# A nanobody interface with a *Limimaricola* glyoxalase family protein

Target, a glyoxalase family protein from *Limimaricola* (possibly a single domain of it): MPVPIFRIFDEALARSFYIDFLGFRVKWEHRFAPGRPLYAEIARGGAVLHLTGHNGDASPGAAAYLPVEGLSAFRDALHAKRNPNARPDIETRPWGDEMIVIDPFSNRLRFCEER

Starting nanobody (VHH): QVQLVESGGGSVQAGGSLRLSCAASGSISSLNAMGWYRQAPGKQRELVAAIVNGGITLYADFVKGRFTISRDNAKNTVYLQMNSLKPEDTAVYYCKAYRVDPRAPDGASAYWGQGTQVTVSS

In silico complex, binder last:
């Protein structure tokens, strides 16, 4: 199973977005030396991503298609976080229902519950 | 280039409120995010709150609903409304903006203001 690698530019902002807002958990973190950029694996349900602060590991503005179960419940959990300007919504596609969320670094997460 | 000017800092009693402003000027189209960081004496700079392009607001855990970040697009200004202030909130507060920029050496350009002091007394 491929694991998408997303470029990040601010570790605190990435943690706030992926962990605190979206509800991913950190599987592991790595640095080659103190002060070097973070490389991390994060997961939520069946979705697994890598986040890299290393220049050259990934281009900014990538996208990932992320199959998910319980998309409506996930959307509702995001809306309950009282973020009035960040109310992602579900759109109907031929292959299922989809919710697109854009991270602080222009990466797109396409959460899809297939029919 | 992007210039950021903070204002609104000052001294306040515990339980009080302050509103910080960060006015952005220069080449400010397509900024990916603007936000606030703080640094207390002897501590590392830490995220307080940010607005991401598209409107998502993000907060550090220690904020616990006490602070609200907002943006006035007409004035290119980001605000941090700080309520229920505690002595632990005493710090220099810095505005930060950044832009994803494939042509930059690191893939993004970051800009910082000079900071504004917030002091909360018991």
């Amino acid at each position: 199973m491929p694991v998408p690698i997303f470029r990040i530019f601010d570790e605190a902002l990435a943690r706030s977005f992926y962990i605190d807002f979206l509800g991913f958990r950190v599987k592991w973190e790595h640095r080659f030396a103190p002060g070097r950029p973070l490389y991390a694996e994060i997961a939520r349900g069946g979705a697994v991503l890598h986040l890299t602060g290393h220049n050259g590991d990934a281009s900014p503005g990538a996208a990932a298609y992320l199959p998910v179960e319980g998309l409506s419940a996930f959307r509702d959990a995001l809306h309950a976080k009282r973020n009035p300007n960040a109310r992602p919504d579900i759109e109907t596609r031929p292959w299922g229902d989809e919710m697109i969320v854009i991270d602080p670094f222009s990466n797109r997460l396409r959460f899809c519950e297939e029919r | 280039q992007v210039q950021l000017v903070e204002s609104g800092g000052g001294s306040v009693q515990a339980g009080g409120s302050l509103r910080l402003s960060c006015a952005a000027s220069g080449s400010i189209s397509s900024l990916n995010a603007m936000g606030w960081y703080r640094q207390a004496p002897g501590k590392q700079r830490e995220l307080v709150a940010a607005i991401v392009n598209g409107g998502i607001t993000l907060y550090a855990d220690f904020v616990k609903g006490r602070f609200t970040i907002s943006r006035d697009n007409a004035k290119n200004t980001v605000y941090l409304q700080m309520n229920s202030l505690k002595p632990e909130d005493t710090a220099v507060y810095y505005c930060k903006a950044y832009r994803v920029d494939p042509r930059a050496p690191d893939g993004a350009s970051a800009y910082w203001g000079q900071g504004t002091q917030v002091t909360v007394s018991s």

The site combined a helical surface of the target, bearing Leu13, Ser16, Phe17 and Phe21, with loops carrying Phe9, Asp10, Asn83, Ala86, Pro104 and Phe105. The nanobody's CDR2 lay against the helical surface and the Asn83 region, CDR3 covered Phe9 and Phe105, and CDR1 reached Ser106. Residues are numbered sequentially along each chain, not by an antibody scheme.

All structures and binding effects were evaluated by computation, and none was measured. Each variant carried one or more swaps in the nanobody and was compared with the template, the best design up to that point.

## The CDR2 and CDR3 contacts

The first variant combined A50S, I56A and P105K, and its predicted effect on binding was unfavorable. In CDR2, Ile56 had rested against the target's Phe21 and Ala86, whereas alanine reached only Ala86. Ser50 still grazed target Leu13, and Lys105 in CDR3 kept the backbone hydrogen bond to target Asn55. The salt bridge from binder Asp106 to target Arg7 also disappeared. Reduced hydrophobic contact was a plausible cause, although no swap was isolated.

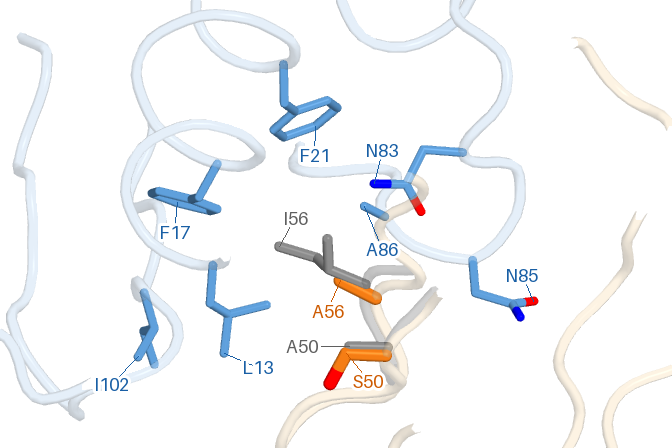
I56A and A50S near target Leu13, Phe21 and Ala86, with old side chains in gray, new ones in orange and target residues in blue. Here and below, any dashes link polar atoms that lie close in one sampled model; some don't hold up in repeat predictions, and the text doesn't count them.

The CDR3 pair Y98W and D106L was predicted to leave binding much as it was. Tryptophan retained the tyrosine's contact with target Leu13, but lost Phe105 and the hydrogen bond to the Pro104 backbone. Leu106 could not form a salt bridge with target Arg7, yet its backbone still bonded to that residue. Binder Leu58 gained contact with target Phe21. The lost interactions were apparently dispensable or offset.

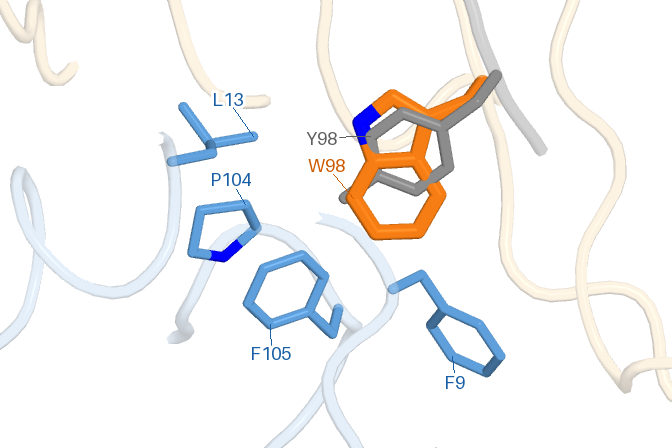
Y98W beside target Phe9, Leu13, Pro104 and Phe105.

For modelled binding, I56H together with G107Y was very harmful. His56 kept the target's Phe21 and Ala86, added Phe17 and hydrogen-bonded to Asn83. In CDR3, Tyr107 lay against target Phe9, Asn55 and Pro60, while binder Pro105 lost its bond to Asn55. The added contacts did not explain so large a decline. Burying a polar ring or replacing a flexible glycine may have been costly.

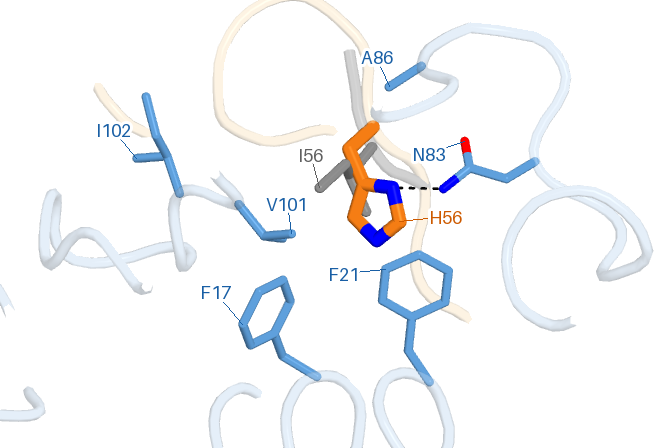
I56H among target Phe17, Phe21, Asn83 and Ala86.

K96M, at the base of CDR3, had a neutral predicted effect. The lysine had formed a salt bridge with target Asp10, and the uncharged methionine merely brushed Leu13. Binder Ile56 traded target Ala86 for Asn83, and Leu58 lost Leu13. The ion pair seemed to contribute little overall, as can happen when pairing charges barely repays the cost of removing their water.

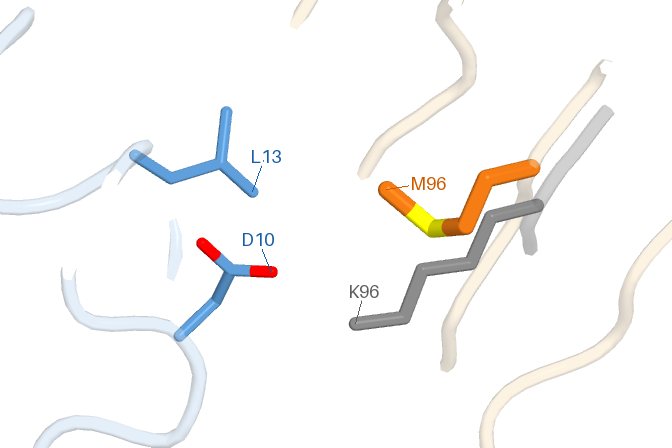
K96M beside target Asp10 and Leu13.

Taken alone, I56S was expected to worsen binding. Like alanine, serine touched target Ala86 but fell short of Phe21, and the salt bridge between binder Asp106 and target Arg7 again vanished. Since an earlier variant had tolerated losing that bridge, the likelier cause was that a small polar side chain covered the aromatic ring less well than isoleucine.

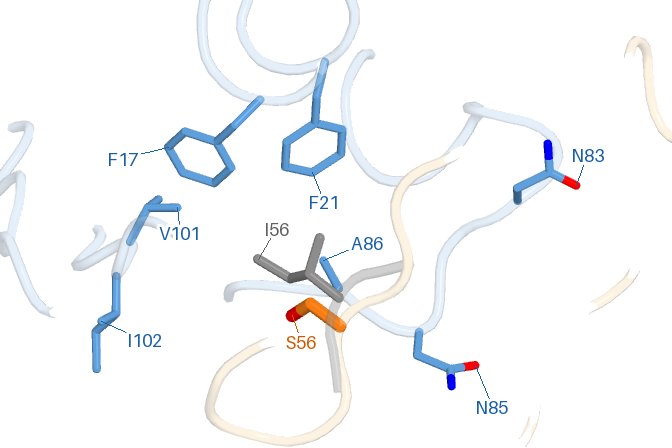
I56S near target Phe17, Phe21 and Ala86.

For predicted binding, the neighboring swap T57I was inconsequential. Thr57 had bonded to target Asn83 through both its backbone and its hydroxyl group, and isoleucine preserved only the backbone bond. The hydroxyl therefore appeared optional, at least when another β-branched residue took its place.

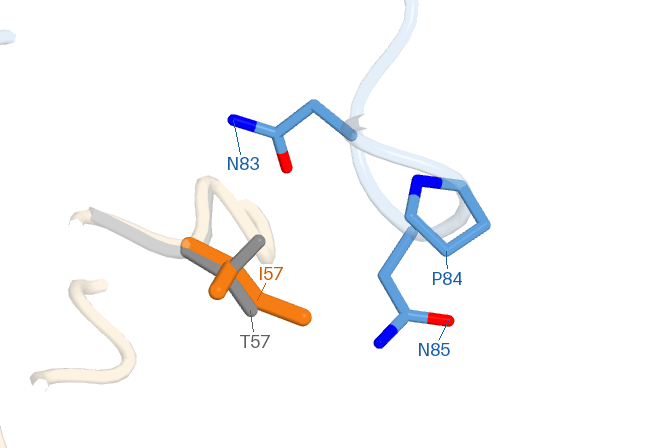
T57I beside target Asn83, Pro84 and Asn85.

## CDR1 and the CDR2 turn

N32K with G55R was computed to be unfavorable for binding. Asn32 in CDR1 had hydrogen-bonded to target Ser106, whereas lysine only skimmed Ser106 and Pro104. Arg55, like the glycine before it, made only glancing contact near target Asn85. Either the missing bond or the loss of glycine's backbone freedom could have been responsible.

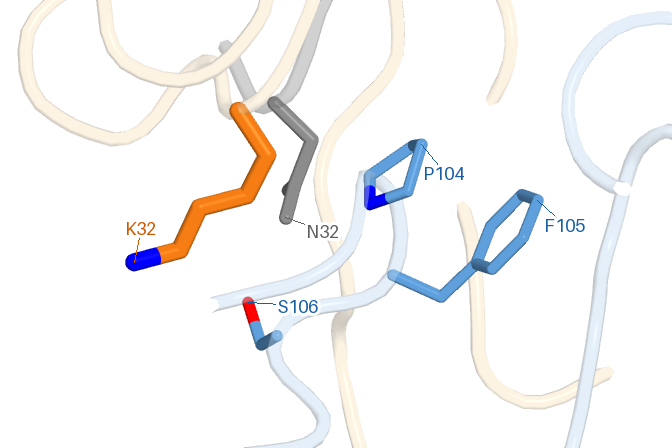
N32K beside target Pro104, Phe105 and Ser106.

The combination of G55T, L58R and G107S was predicted to weaken binding. Leu58 had sat on the target's Leu13, Ser16 and Phe17; arginine instead hydrogen-bonded to Ser16 and lay against Asp20 and Phe21. Thr55 met target Asn85 and Ala86, while Ser107 had no lasting contact. Despite some new packing elsewhere, binder Tyr98 and Pro105 lost their hydrogen bonds. A charged group may have suited this largely nonpolar patch poorly, but two glycines had also been replaced.

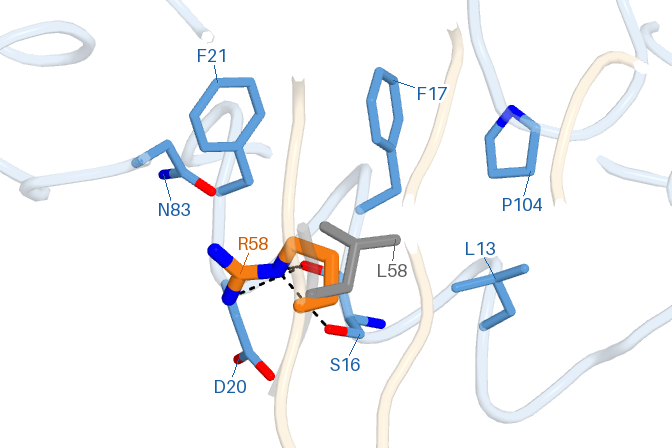
L58R among target Leu13, Ser16, Phe17, Asp20 and Phe21.

For modelled binding, N32K paired with G54A was harmful. Lys32 again failed to bond to target Ser106, and Ala54 in CDR2 only grazed Asn85 and Ala86. The recurrence pointed toward the lost hydrogen bond, although both lysine variants had also removed a glycine from the turn.

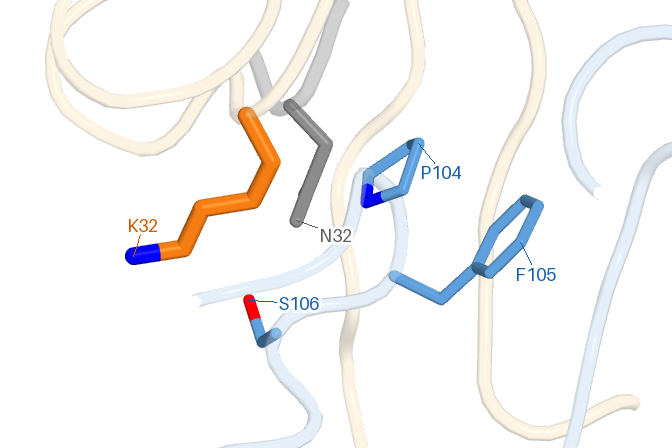
N32K near target Pro104 and Ser106.

## CDR3 and the Phe9 surface

The predicted effect of V100L was neutral. Valine had touched the target's Phe9, Pro60 and Phe105, and leucine kept Phe9 and Pro60. This CDR3 position seemed to accept a longer aliphatic side chain without profiting from it.

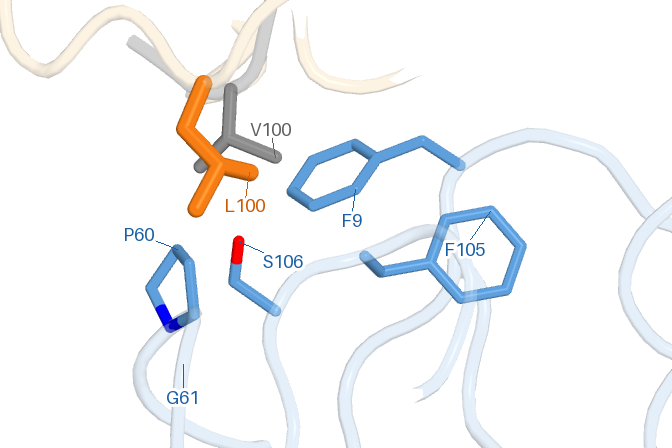
V100L among target Phe9, Pro60 and Phe105.

Together, N32R, Y98T and A108N were expected to leave binding about the same. Unlike lysine, Arg32 kept the hydrogen bond to target Ser106, consistent with that bond mattering more than charge. Thr98 lay against target Phe9 and Phe105, giving up Leu13 and the bond to Pro104, while Asn108 drew back from Phe9. CDR3 also lost its polar links to target Arg7 and Asn55. New packing by binder Leu58, Pro102 and Asp106 may have compensated.

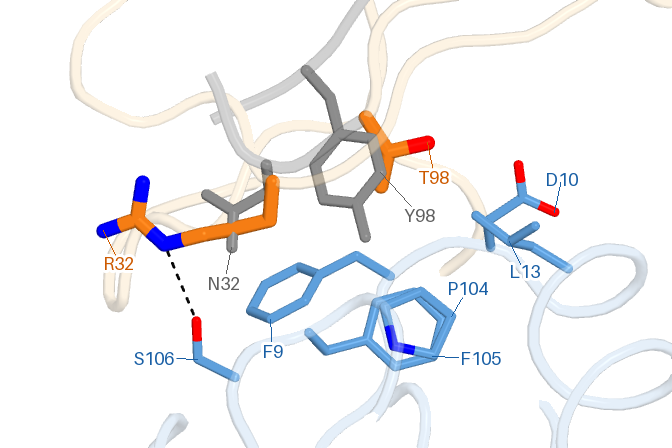
Y98T and N32R near target Phe9, Leu13, Phe105 and Ser106.

For predicted binding, A108Y was beneficial, and this variant became the template. Tyrosine lay against target Phe9, as alanine had, but offered a broader aromatic surface. Binder Tyr98 shifted from target Phe105 to Phe9, and Asn53 in CDR2 gained packing with target Ile102 and a hydrogen bond to the Asp103 backbone. The salt bridge to target Arg7 was lost. The gain could have come from the ring itself or from these wider adjustments.

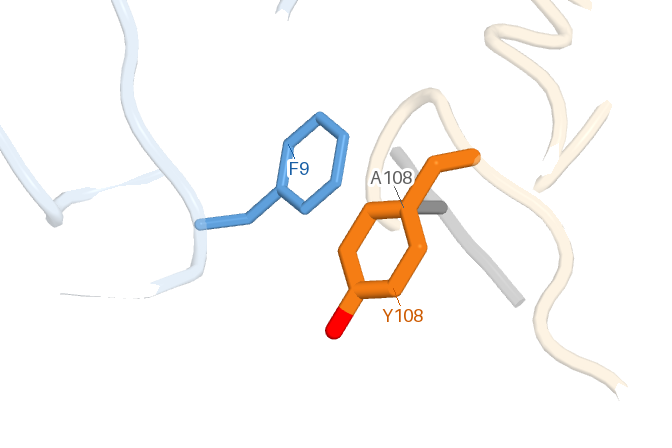
A108Y beside target Phe9.

V52L, N53R and Y98L together had a favorable predicted effect, and all were carried forward. In CDR2, Leu52 kept the valine's contact with target Pro104 and extended to Phe17, while Arg53 gave up the contacts that asparagine had just gained. Leu98 rested on target Phe105 in place of Phe9, Leu13 and Pro104, without the tyrosine's hydrogen bond. Binder Leu58 moved from target Leu13 to Phe21, and Thr57 and Tyr59 engaged target Arg82. A better aliphatic fit against the phenylalanines was a reasonable inference, but no single swap could be credited.

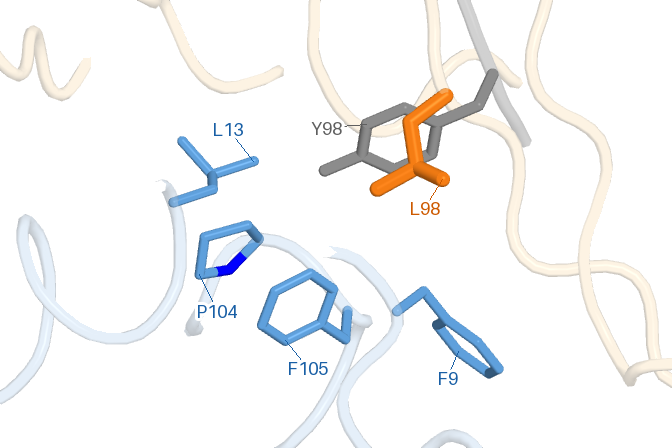
Y98L among target Phe9, Leu13, Pro104 and Phe105.

## The helical surface and its flanking loops

The conservative swap L58I was predicted to worsen binding. Both side chains touched the target's Ser16, Phe17 and Phe21, so a change of partners could not account for the result. Isoleucine branches closer to the backbone than leucine, which suggested that this CDR2 position was sensitive to shape as well as hydrophobicity.

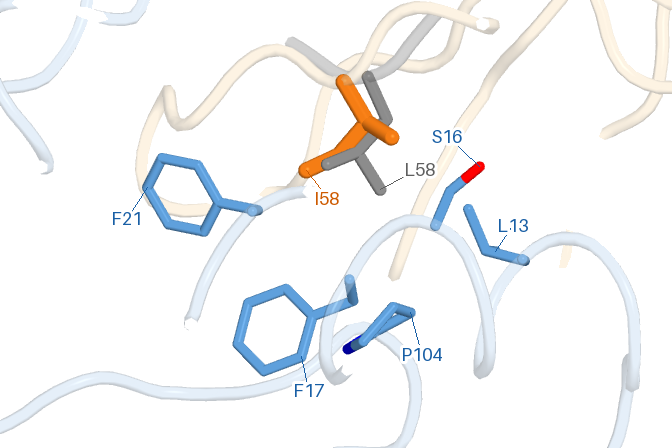
L58I against target Ser16, Phe17 and Phe21.

For modelled binding, L31F with Y108A was beneficial, and the pair entered the template. Neither leucine nor phenylalanine at position 31 in CDR1 made lasting contact with the target. The restored Ala108 still touched target Phe9, which binder Leu98 now reached as well. Tyrosine's earlier advantage may thus have depended on its neighbors, particularly residue 98, though an indirect effect of Phe31 could not be excluded.

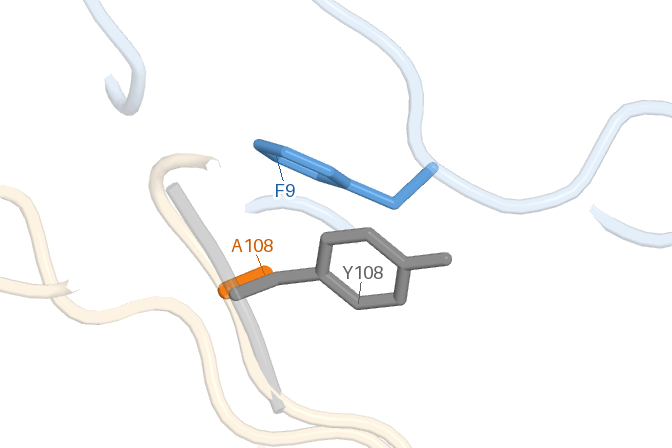
Y108A beside target Phe9.

L52F with Y59H, both in CDR2, had an unfavorable computed effect. Phe52 kept the target's Phe17 and Pro104 and added Leu13, while His59 lost the tyrosine's faint contact with Ser16. As in the His56 variant, touching more residues did not bring a better prediction. The rigid ring may have crowded the site, but the histidine could equally have been responsible.

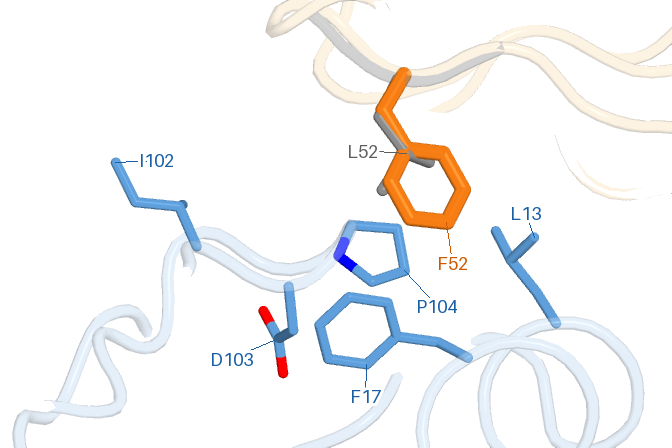
L52F among target Leu13, Phe17 and Pro104.

G54R was expected to leave binding essentially unchanged. Glycine had only brushed target Asn85 and Ala86; arginine lay against Ile102 but brought its positive charge close to the target's Arg108. Packing and repulsion may have cancelled. This tolerance showed that glycine was not obligatory here, and made Lys32 the likelier liability in the earlier G54A variant.

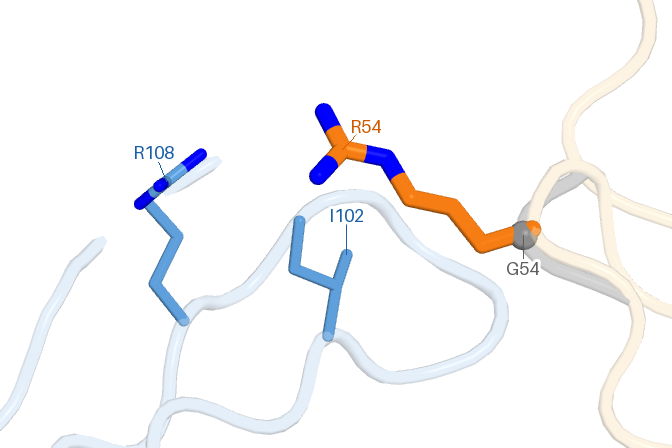
G54R near target Ile102 and Arg108.

For predicted binding, A33V with V100A was inconsequential. Val33 in CDR1 settled against target Leu13 and Pro104, which alanine had only grazed, while Ala100 kept Phe105 but lost Phe9. Binder Leu52 gained contact with target Asp103, and Leu98 lost Phe105. Nonpolar contact appeared to have been redistributed with no net benefit.

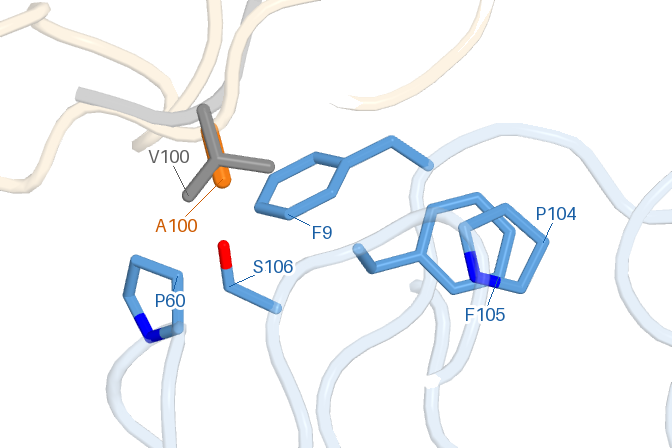
V100A near target Phe9, Pro60 and Phe105.

The variant carrying I56M, L58G and P102N was predicted to be unfavorable for binding. Met56 kept the target's Phe21 and Ala86 and added Phe17, but Gly58 lost the leucine's packing and barely reached Ser16. Asn102 in CDR3, like the proline, only skimmed target Pro60. Framework Leu47 also lost target Leu13, and Asp61 moved away from the like-charged target Asp20. Removing the leucine was the likeliest cause, given the result for L58I, although it was not tested alone.

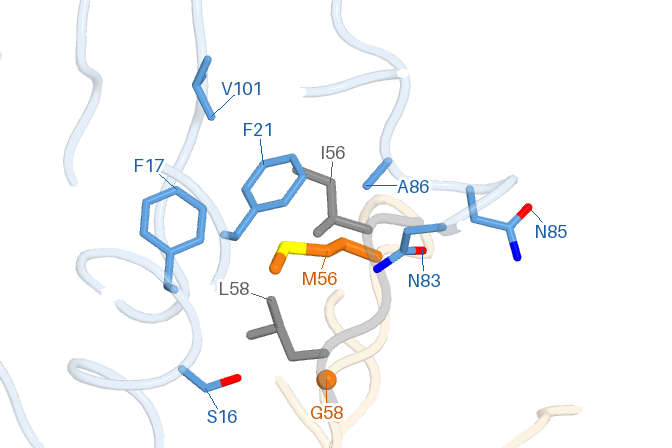
I56M and L58G near target Ser16, Phe17, Phe21 and Ala86.

## The assembled interface

The best design overall was the template produced by L31F and Y108A: QVQLVESGGGSVQAGGSLRLSCAASGSISSFNAMGWYRQAPGKQRELVAAILRGGITLYADFVKGRFTISRDNAKNTVYLQMNSLKPEDTAVYYCKALRVDPRAPDGASAYWGQGTQVTVSS

It differed from the start by L31F, V52L, N53R and Y98L, with position 108 back at alanine. Its predicted binding was far better than that of the starting nanobody, and its interface was modelled with confidence.

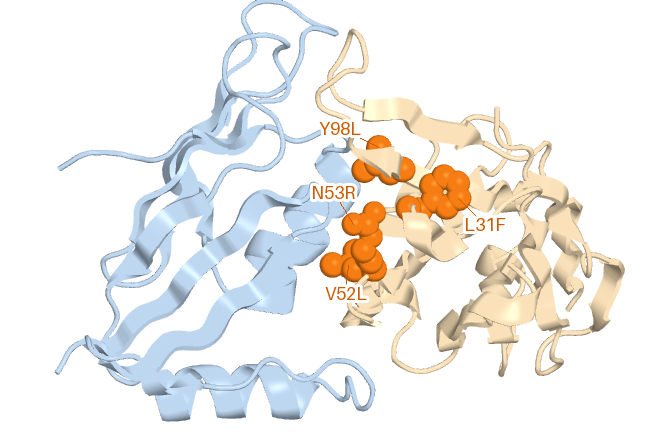
The final complex, with the target in pale blue, the binder in pale orange and the side chains that differ from the start as orange spheres.

The predictions favored a binder that covered the target's hydrophobic surface with well-fitting aliphatic side chains. The firmest evidence concerned Ile56, against target Phe21 and Ala86, and Leu58, against Ser16, Phe17 and Phe21. Every variant altering either fared worse, including a single swap at each position. Leu52, against target Phe17 and Pro104, and Leu98, against Phe9 and Phe105, completed this surface, although they were only ever introduced together, along with Arg53. Position 100 tolerated several aliphatic sizes, and the preference at 108 seemed to depend on context.

Among polar contacts, the predictions appeared to favor a residue at position 32 able to hydrogen-bond to target Ser106, as asparagine and arginine did. The salt bridges to target Arg7 and Asp10 and the hydroxyl of binder Thr57 looked expendable. The changes to avoid were shrinking position 56 and replacing Leu58, even with its isomer. On the weaker evidence of combined swaps, the predictions also disfavored lysine at 32, histidine at 56, phenylalanine at 52 and replacement of the binder's Gly55 or Gly107.